# Mutating a minibinder against Phloem protein 2

The target was Phloem protein 2.

Target sequence: MAELLNVCWLDVHGRFDMSKLSLGMTYEVAFVILIRSSGYGWQIPVNFRLTLSDGTKQEHKENLMEKPRGDWIEIKAGELSTSKHKEGEMEVYMFEHGGHWKSGLVLKGVLIRPKN

Starting binder sequence: LKITTSTRVEFIDGFPFFVLTILIESDRGTIQFDFYNPLPEKYLSKARNVTDKELEEIHRRRYRVQ

Predicted structure:
Amino acid sequence: MAELLNVCWLDVHGRFDMSKLSLGMTYEVAFVILIRSSGYGWQIPVNFRLTLSDGTKQEHKENLMEKPRGDWIEIKAGELSTSKHKEGEMEVYMFEHGGHWKSGLVLKGVLIRPKN
Amino acid sequence: LKITTSTRVEFIDGFPFFVLTILIESDRGTIQFDFYNPLPEKYLSKARNVTDKELEEIHRRRYRVQ
């Protein structure tokens, strides 16, 4: 687990090898995070992006200020299909580059789970 | 389960960044997380010569890893 203590940049880049996944599946990819009740700086929406090995991108913003605090939550980054192939590396990003201070986000990891 | 951390300065488009890497190795696979921050201003004049002790200090002020 990694907690942000006091940063201006949130910039987390995760890399995963697809070779361990089953072929012919659709997977949901999500960050598992906890926002401490004492945490701050989450009033600006945070960017989430999933980049597939073919360069295709899925991205959206989440208002973390509206999420429950003190408990682990899952924030979907995107979906990954292994229907044609599962070669290469997928990348998942959680970032916000504003100059305001941010604190109290804990990253547990990333979930990759089948939807089918 | 093996968790490894490391820190470095990386130049991206000529600008120095502090980078924390957390590598997680398990029987389900390997995941690498990289955390990026602009290098703190007090280190900019020596960005190519930041010591391991200084990297540890930057790390402690920005992140807690368990």

Nothing was measured at the bench: the structures were predicted, and each effect was judged by how a model rated the interface.

## F33M

The binder mutation F33M ranked far lower than the starting design, which remained the template, the best design so far. F33, on the binder's third strand, had rested against target G14, L107, G109 and V110. With methionine there, the model could not place the binder reliably. A glycine in a strand leaves room above the backbone, and a flat ring probably filled that space better than a flexible chain could.

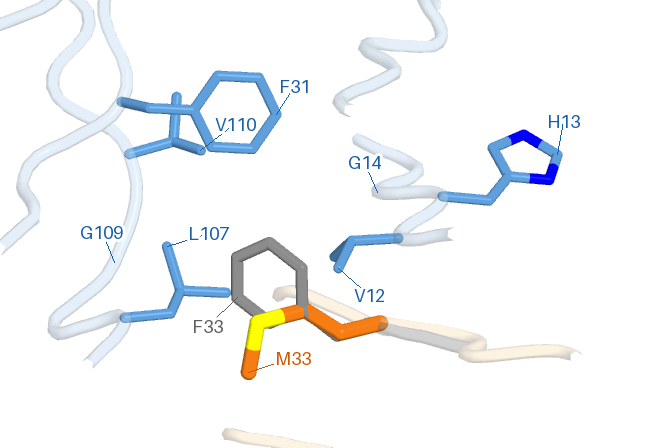
F33M laid onto the template's pose, with the old side chain gray, the new one orange, and target residues including G14, L107, G109 and V110 blue. Only one of the repeated predictions is pictured each time, with dashes for its possible hydrogen bonds; the text counts only contacts that most of the models share.

## F35M

Predicted binding was weaker with F35M, and the mutation was dropped. Two residues along the same strand, binder F35 had touched target A2, V12 and L107. Methionine held on to A2 and V12 but lost L107, which suggested that it covered this hydrophobic patch less fully than the ring had.

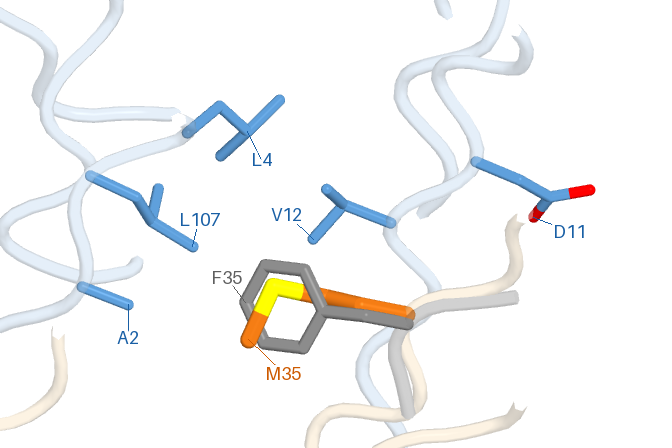
F35M among target A2, L4, D11, V12 and L107.

## R60P

R60P brought a large predicted loss. Binder R60 sat in the helix and only grazed target L5, yet the variant had no dependable binding pose. Proline lacks an amide hydrogen and restricts the backbone, so a distorted helix seemed a likelier cause than the loss of so faint a contact.

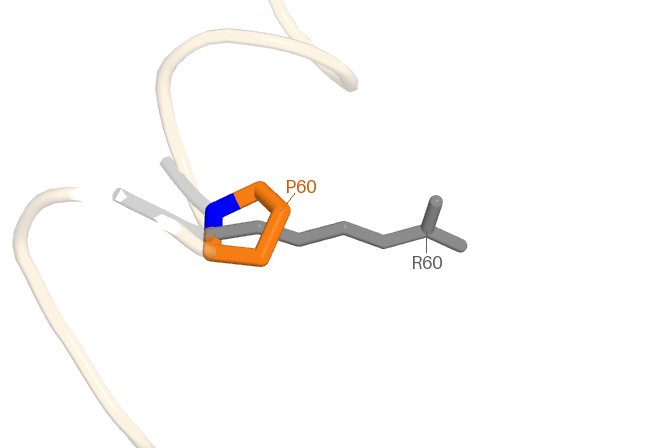
R60P, with no target residue near enough to be drawn.

## F33W+F35S

The double variant F33W+F35S was much less likely to bind, by the model. The binder's two phenylalanines had covered adjoining hydrophobic surfaces that shared target L107, and without them no convincing complex emerged. Tryptophan may have been too bulky, or serine too small and polar, but their effects could not be separated.

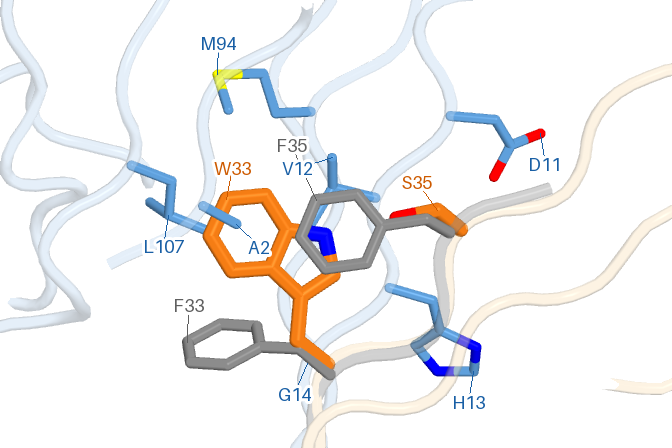
F33W+F35S laid onto the template's pose, near target residues including A2, V12, G14 and L107.

## F33S

With F33S, the design ranked far below the template. The model no longer settled on a position for the binder. Serine offered almost no nonpolar surface to replace the ring over target G14, L107, G109 and V110, and together with the methionine result this pointed to F33 as an anchor.

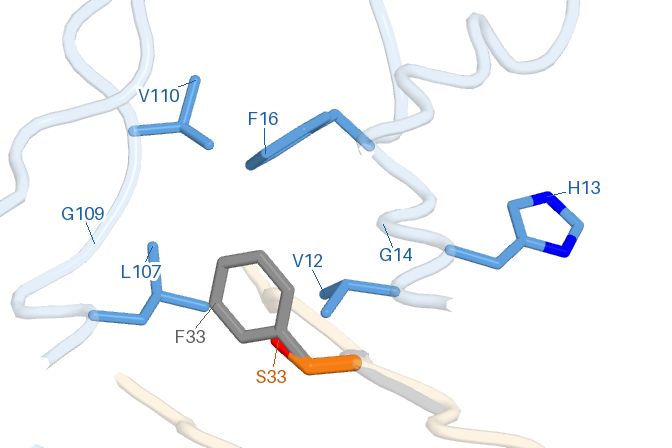
F33S superposed on the template's pose, beside target residues including G14, F16, L107 and V110.

## F33Y+R60E

Predicted binding was much weaker for F33Y+R60E, so the starting design stayed the template. The pose was too uncertain for new contacts to be read. Tyrosine may have pushed a hydroxyl into the nonpolar site around target G14 and V110, while glutamate reversed a charge on the binder's helix near target L5. Either could have contributed.

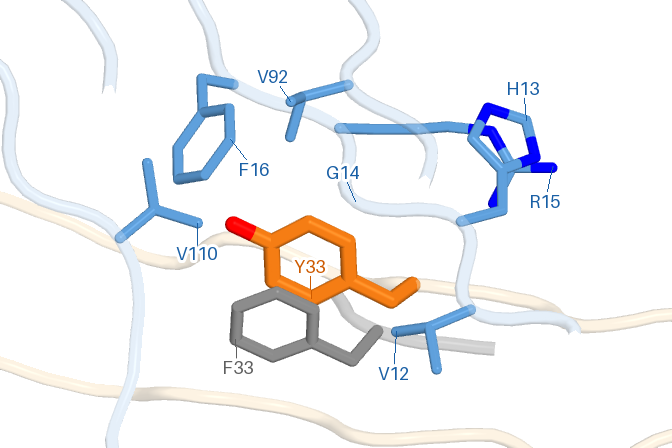
F33Y laid onto the template's pose, with target residues including G14, F16, V92 and V110.

## R62L+Q66N

R62L+Q66N ranked higher and became the template. At the end of the binder's helix, L62 kept arginine's backbone hydrogen bond with target L5 and its packing against target V7. At the binder's C terminus, N66 kept the backbone bond with target M1. Elsewhere, binder Y63 lost its contact with V7. Leucine is a natural partner for valine, but the contacts did not explain the gain, and neither mutation could be credited alone.

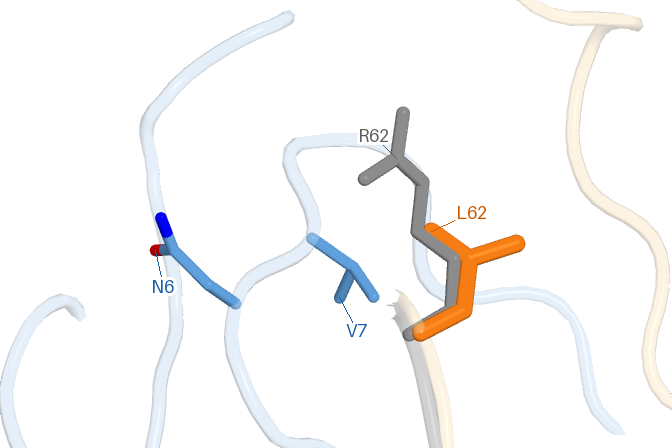
R62L next to target N6 and V7.

## Y36W+R64S

Combining Y36W+R64S produced a large predicted loss against the new template. Binder W36 retained the backbone bond and packing with target D11 but lost tyrosine's contact with target H13. On the binder's fourth strand, S64 kept the backbone bond with target E3 and the contact with target L5, but gave up the salt bridge to E3. Binder I31 also came away from target V110. The cost probably lay in these side-chain contacts, though each mutation's share was unknown.

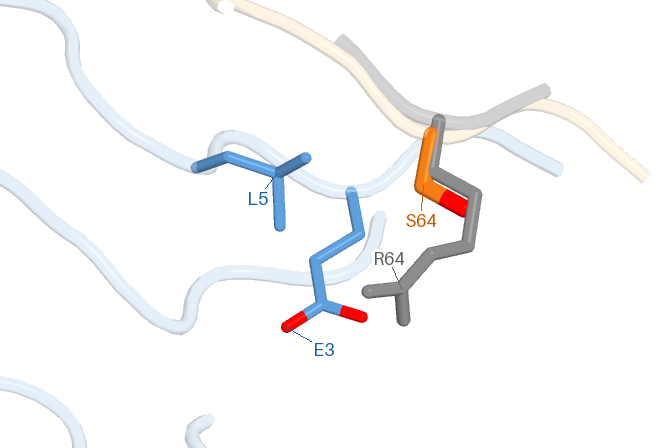
R64S beside target E3 and L5.

## R61S

R61S left predicted binding essentially unchanged and was not carried forward. Whether arginine or serine, this helix residue of the binder only brushed target L5 and N6, so its side chain seemed to matter little. The contact between binder I31 and target V110 disappeared again, this time at no evident cost.

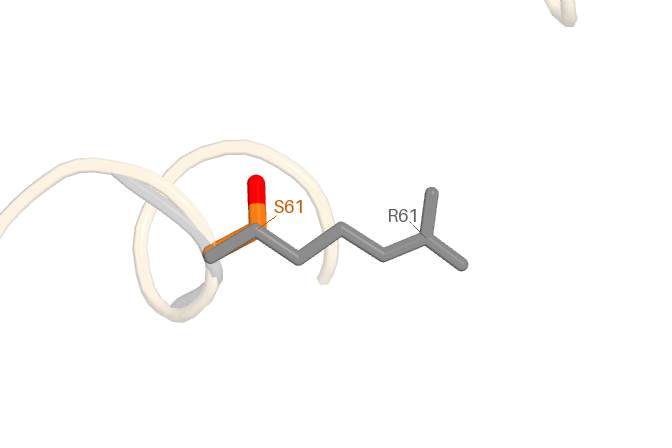
R61S, with no target residue within drawing distance.

## Y63L

By the model, Y63L made the design far less likely to bind. Binder Y63, on the fourth strand, had lain against target L4, and the leucine variant could not be placed with confidence. Hydrophobicity alone was apparently insufficient here; tyrosine's reach, flat ring or hydroxyl may have been needed.

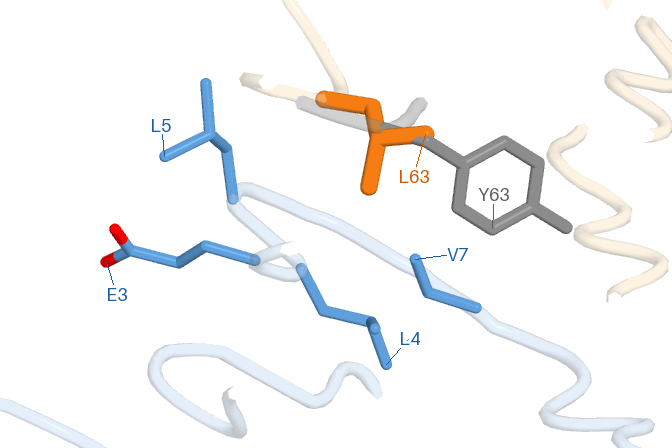
Y63L with target E3, L4, L5 and V7.

## Y63K

Y63K ranked far lower as well, and the template kept its tyrosine. Again there was no trustworthy pose. Lysine had length, but brought a charge and no broad face to set against target L4. Losses with two such different replacements suggested a need for the aromatic ring.

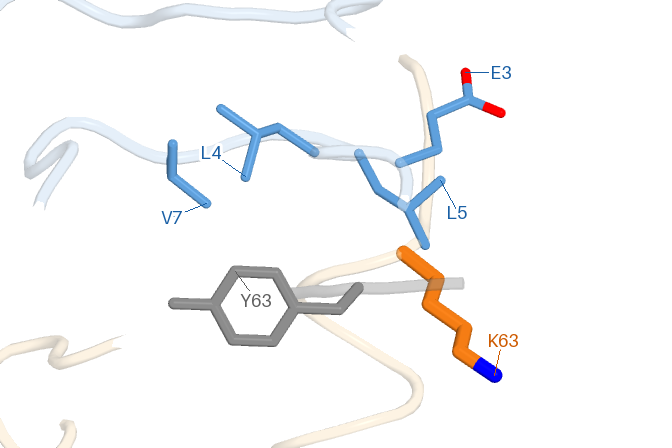
Y63K laid onto the template's pose, alongside target E3, L4, L5 and V7.

## F15R

F15R gave a predicted gain and joined R62L+Q66N in the template. On the binder's second strand, F15 had made no consistent contact with the target, whereas the arginine just reached target W9. Arginine can interact favorably with a tryptophan ring, and it tolerates solvent better than phenylalanine. So light a touch, however, did not firmly explain the improvement.

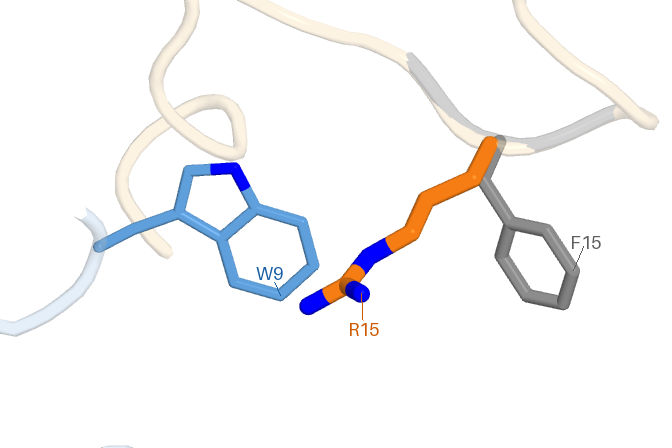
F15R near target W9.

## L62Y

Predicted binding became much weaker with L62Y, so leucine stayed. Binder Y62 still made the backbone bond with target L5 and still leaned on target V7, but binder Y36 lost its contact with target H13. The larger ring may have shifted the binder's seating, although the local contacts did not account for a loss this large.

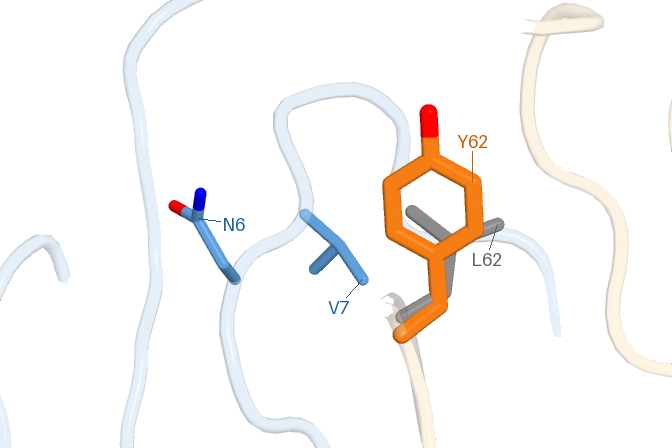
L62Y beside target N6 and V7.

## N37I

The N37I variant ranked far below the template. Binder N37, late in the third strand, had made only glancing contact with target V7 and W9, yet with isoleucine the model found no reliable complex. A branched, nonpolar side chain may have been a poor neighbor for this target loop, since it could offer the backbone there no hydrogen bonds.

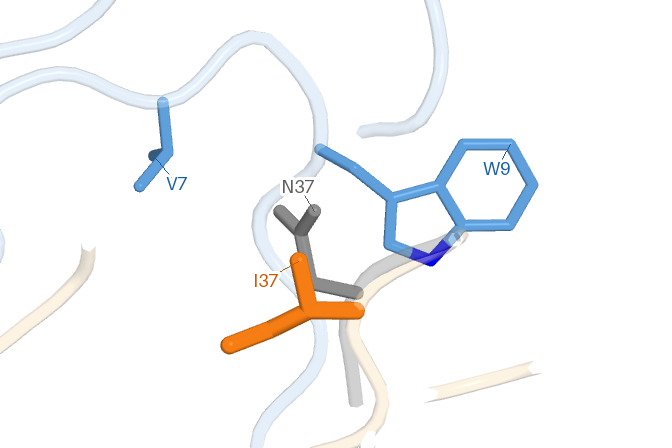
N37I superposed on the template's pose, near target V7 and W9.

## R64I

R64I was less likely to bind, by the model, and was set aside. Binder I64 preserved the backbone bond with target E3 and the packing against target L5, but could not form the salt bridge to E3. The mutation also removed a positive charge from beside target R36. Any relief of that repulsion seemed to be worth less than the lost ion pair.

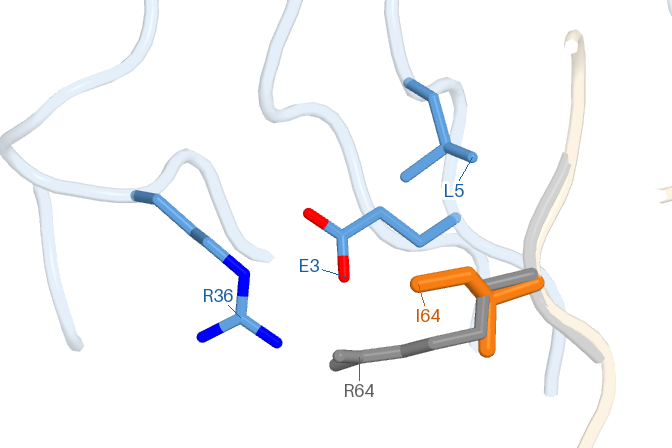
R64I with target E3, L5 and R36.

## V65R

A large predicted loss followed V65R. Binder V65, on the fourth strand, had only skimmed target M1 and A2, and with arginine the binder's placement became uncertain. Those sparse contacts did not explain the result. Valine favors strand geometry and may have steadied this segment in a way that a long, charged residue did not.

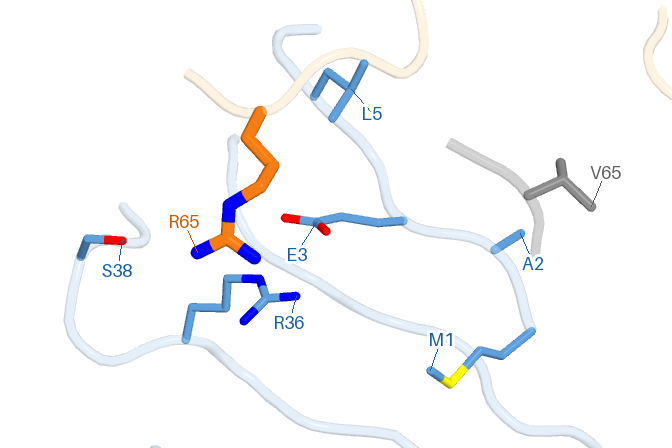
V65R laid onto the template's pose, among target residues including M1, A2, E3 and R36.

## R64M

R64M ranked lower, leaving arginine in the template. Like isoleucine, methionine kept the backbone bond with target E3 and the contact with target L5, while losing both the E3 salt bridge and the like-charge approach to target R36. A long, unbranched chain was thus no substitute either, which suggested that arginine's charge was what mattered.

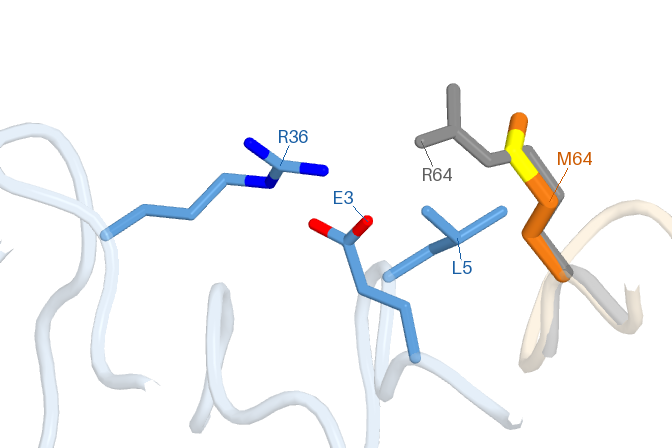
R64M beside target E3, L5 and R36.

## N37E

Predicted binding was stronger with N37E, and this variant became the template. Where asparagine had scarcely reached the target loop, binder E37 lay against target V7 and C8 and formed hydrogen bonds to the backbone of target C8 and W9. Binder Y63 also regained its contact with V7. Glutamate's extra methylene probably carried the carboxylate far enough to accept bonds from the loop's amide groups.

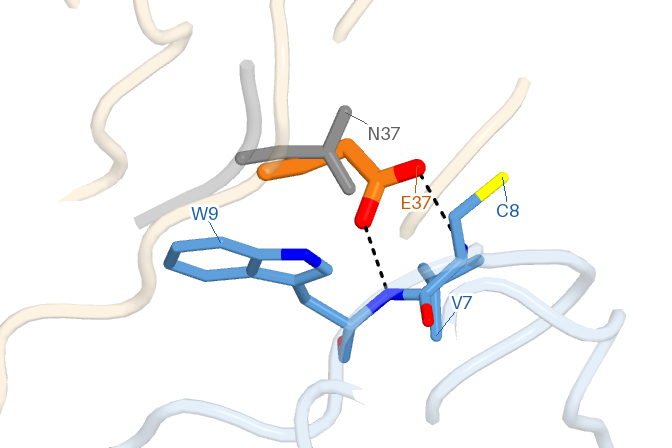
N37E at target V7, C8 and W9.

## E37R

E37R made binding far less likely, by the model, and glutamate was retained. The well-defined fit against target V7, C8 and W9 gave way to an unreliable pose. Arginine's side chain is larger, positive and a hydrogen-bond donor, so it presumably could not replace an acceptor facing backbone amides.

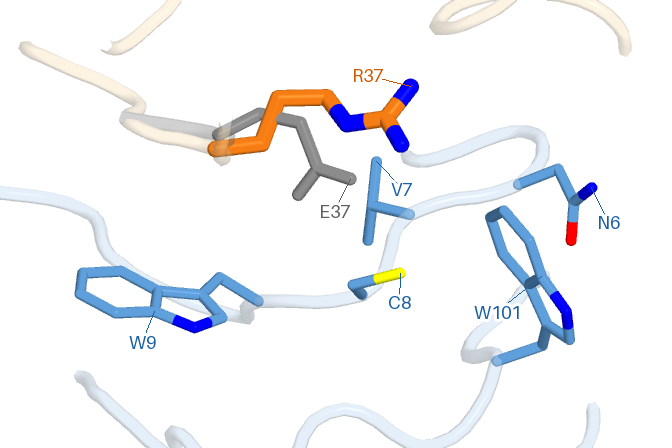
E37R laid onto the template's pose, with target N6, V7, C8, W9 and W101.

## F15R+N37E+R62L+Q66N

The best design overall carried F15R+N37E+R62L+Q66N. It ranked far higher than the starting design, and its interface was predicted with confidence.

Final binder sequence: LKITTSTRVEFIDGRPFFVLTILIESDRGTIQFDFYEPLPEKYLSKARNVTDKELEEIHRRLYRVN

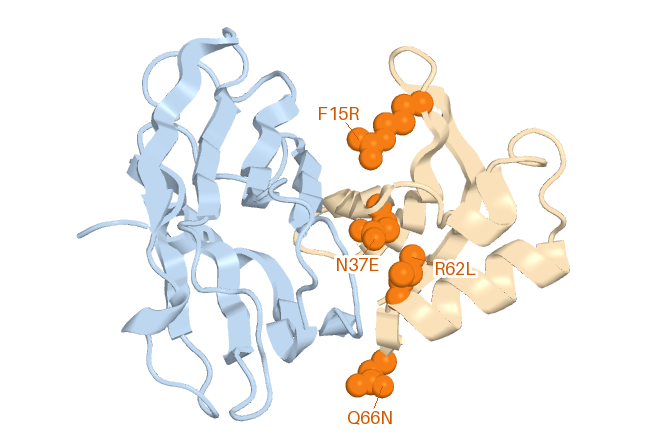
The whole final complex, with the target pale blue, the binder pale orange and the side chains of F15R+N37E+R62L+Q66N as orange spheres.

## What the predictions favored

The predictions favored a binder that paired backbone to backbone with two stretches of the target. Binder Q32, D34 and Y36 bonded to target R15, H13 and D11, while binder L62, R64 and N66 bonded to target L5, E3 and M1.

On that frame, the model preferred aromatic rings over the hydrophobic surface: binder F33 on target G14, L107, G109 and V110, binder F35 on target A2, L4, V12 and L107, and binder Y63 on target L4 and V7. It also favored two charged binder residues, glutamate at 37 for the backbone of the target loop and arginine at 64 for target E3. Leucine did better than tyrosine at binder position 62, and arginine better than phenylalanine at the peripheral position 15. Binder F17 and P38 against target W9, binder I31 against target F16 and V110, and binder D34 in its salt bridge with target R15 completed the interface, but were never varied.

The predictions argued against replacing the binder's rings at 33, 35 and 63, even with the hydrophobic residues tried, against isoleucine or arginine at 37, and against removing the charge at 64. They also disfavored proline at 60 and arginine at 65, even though those positions made little contact with the target.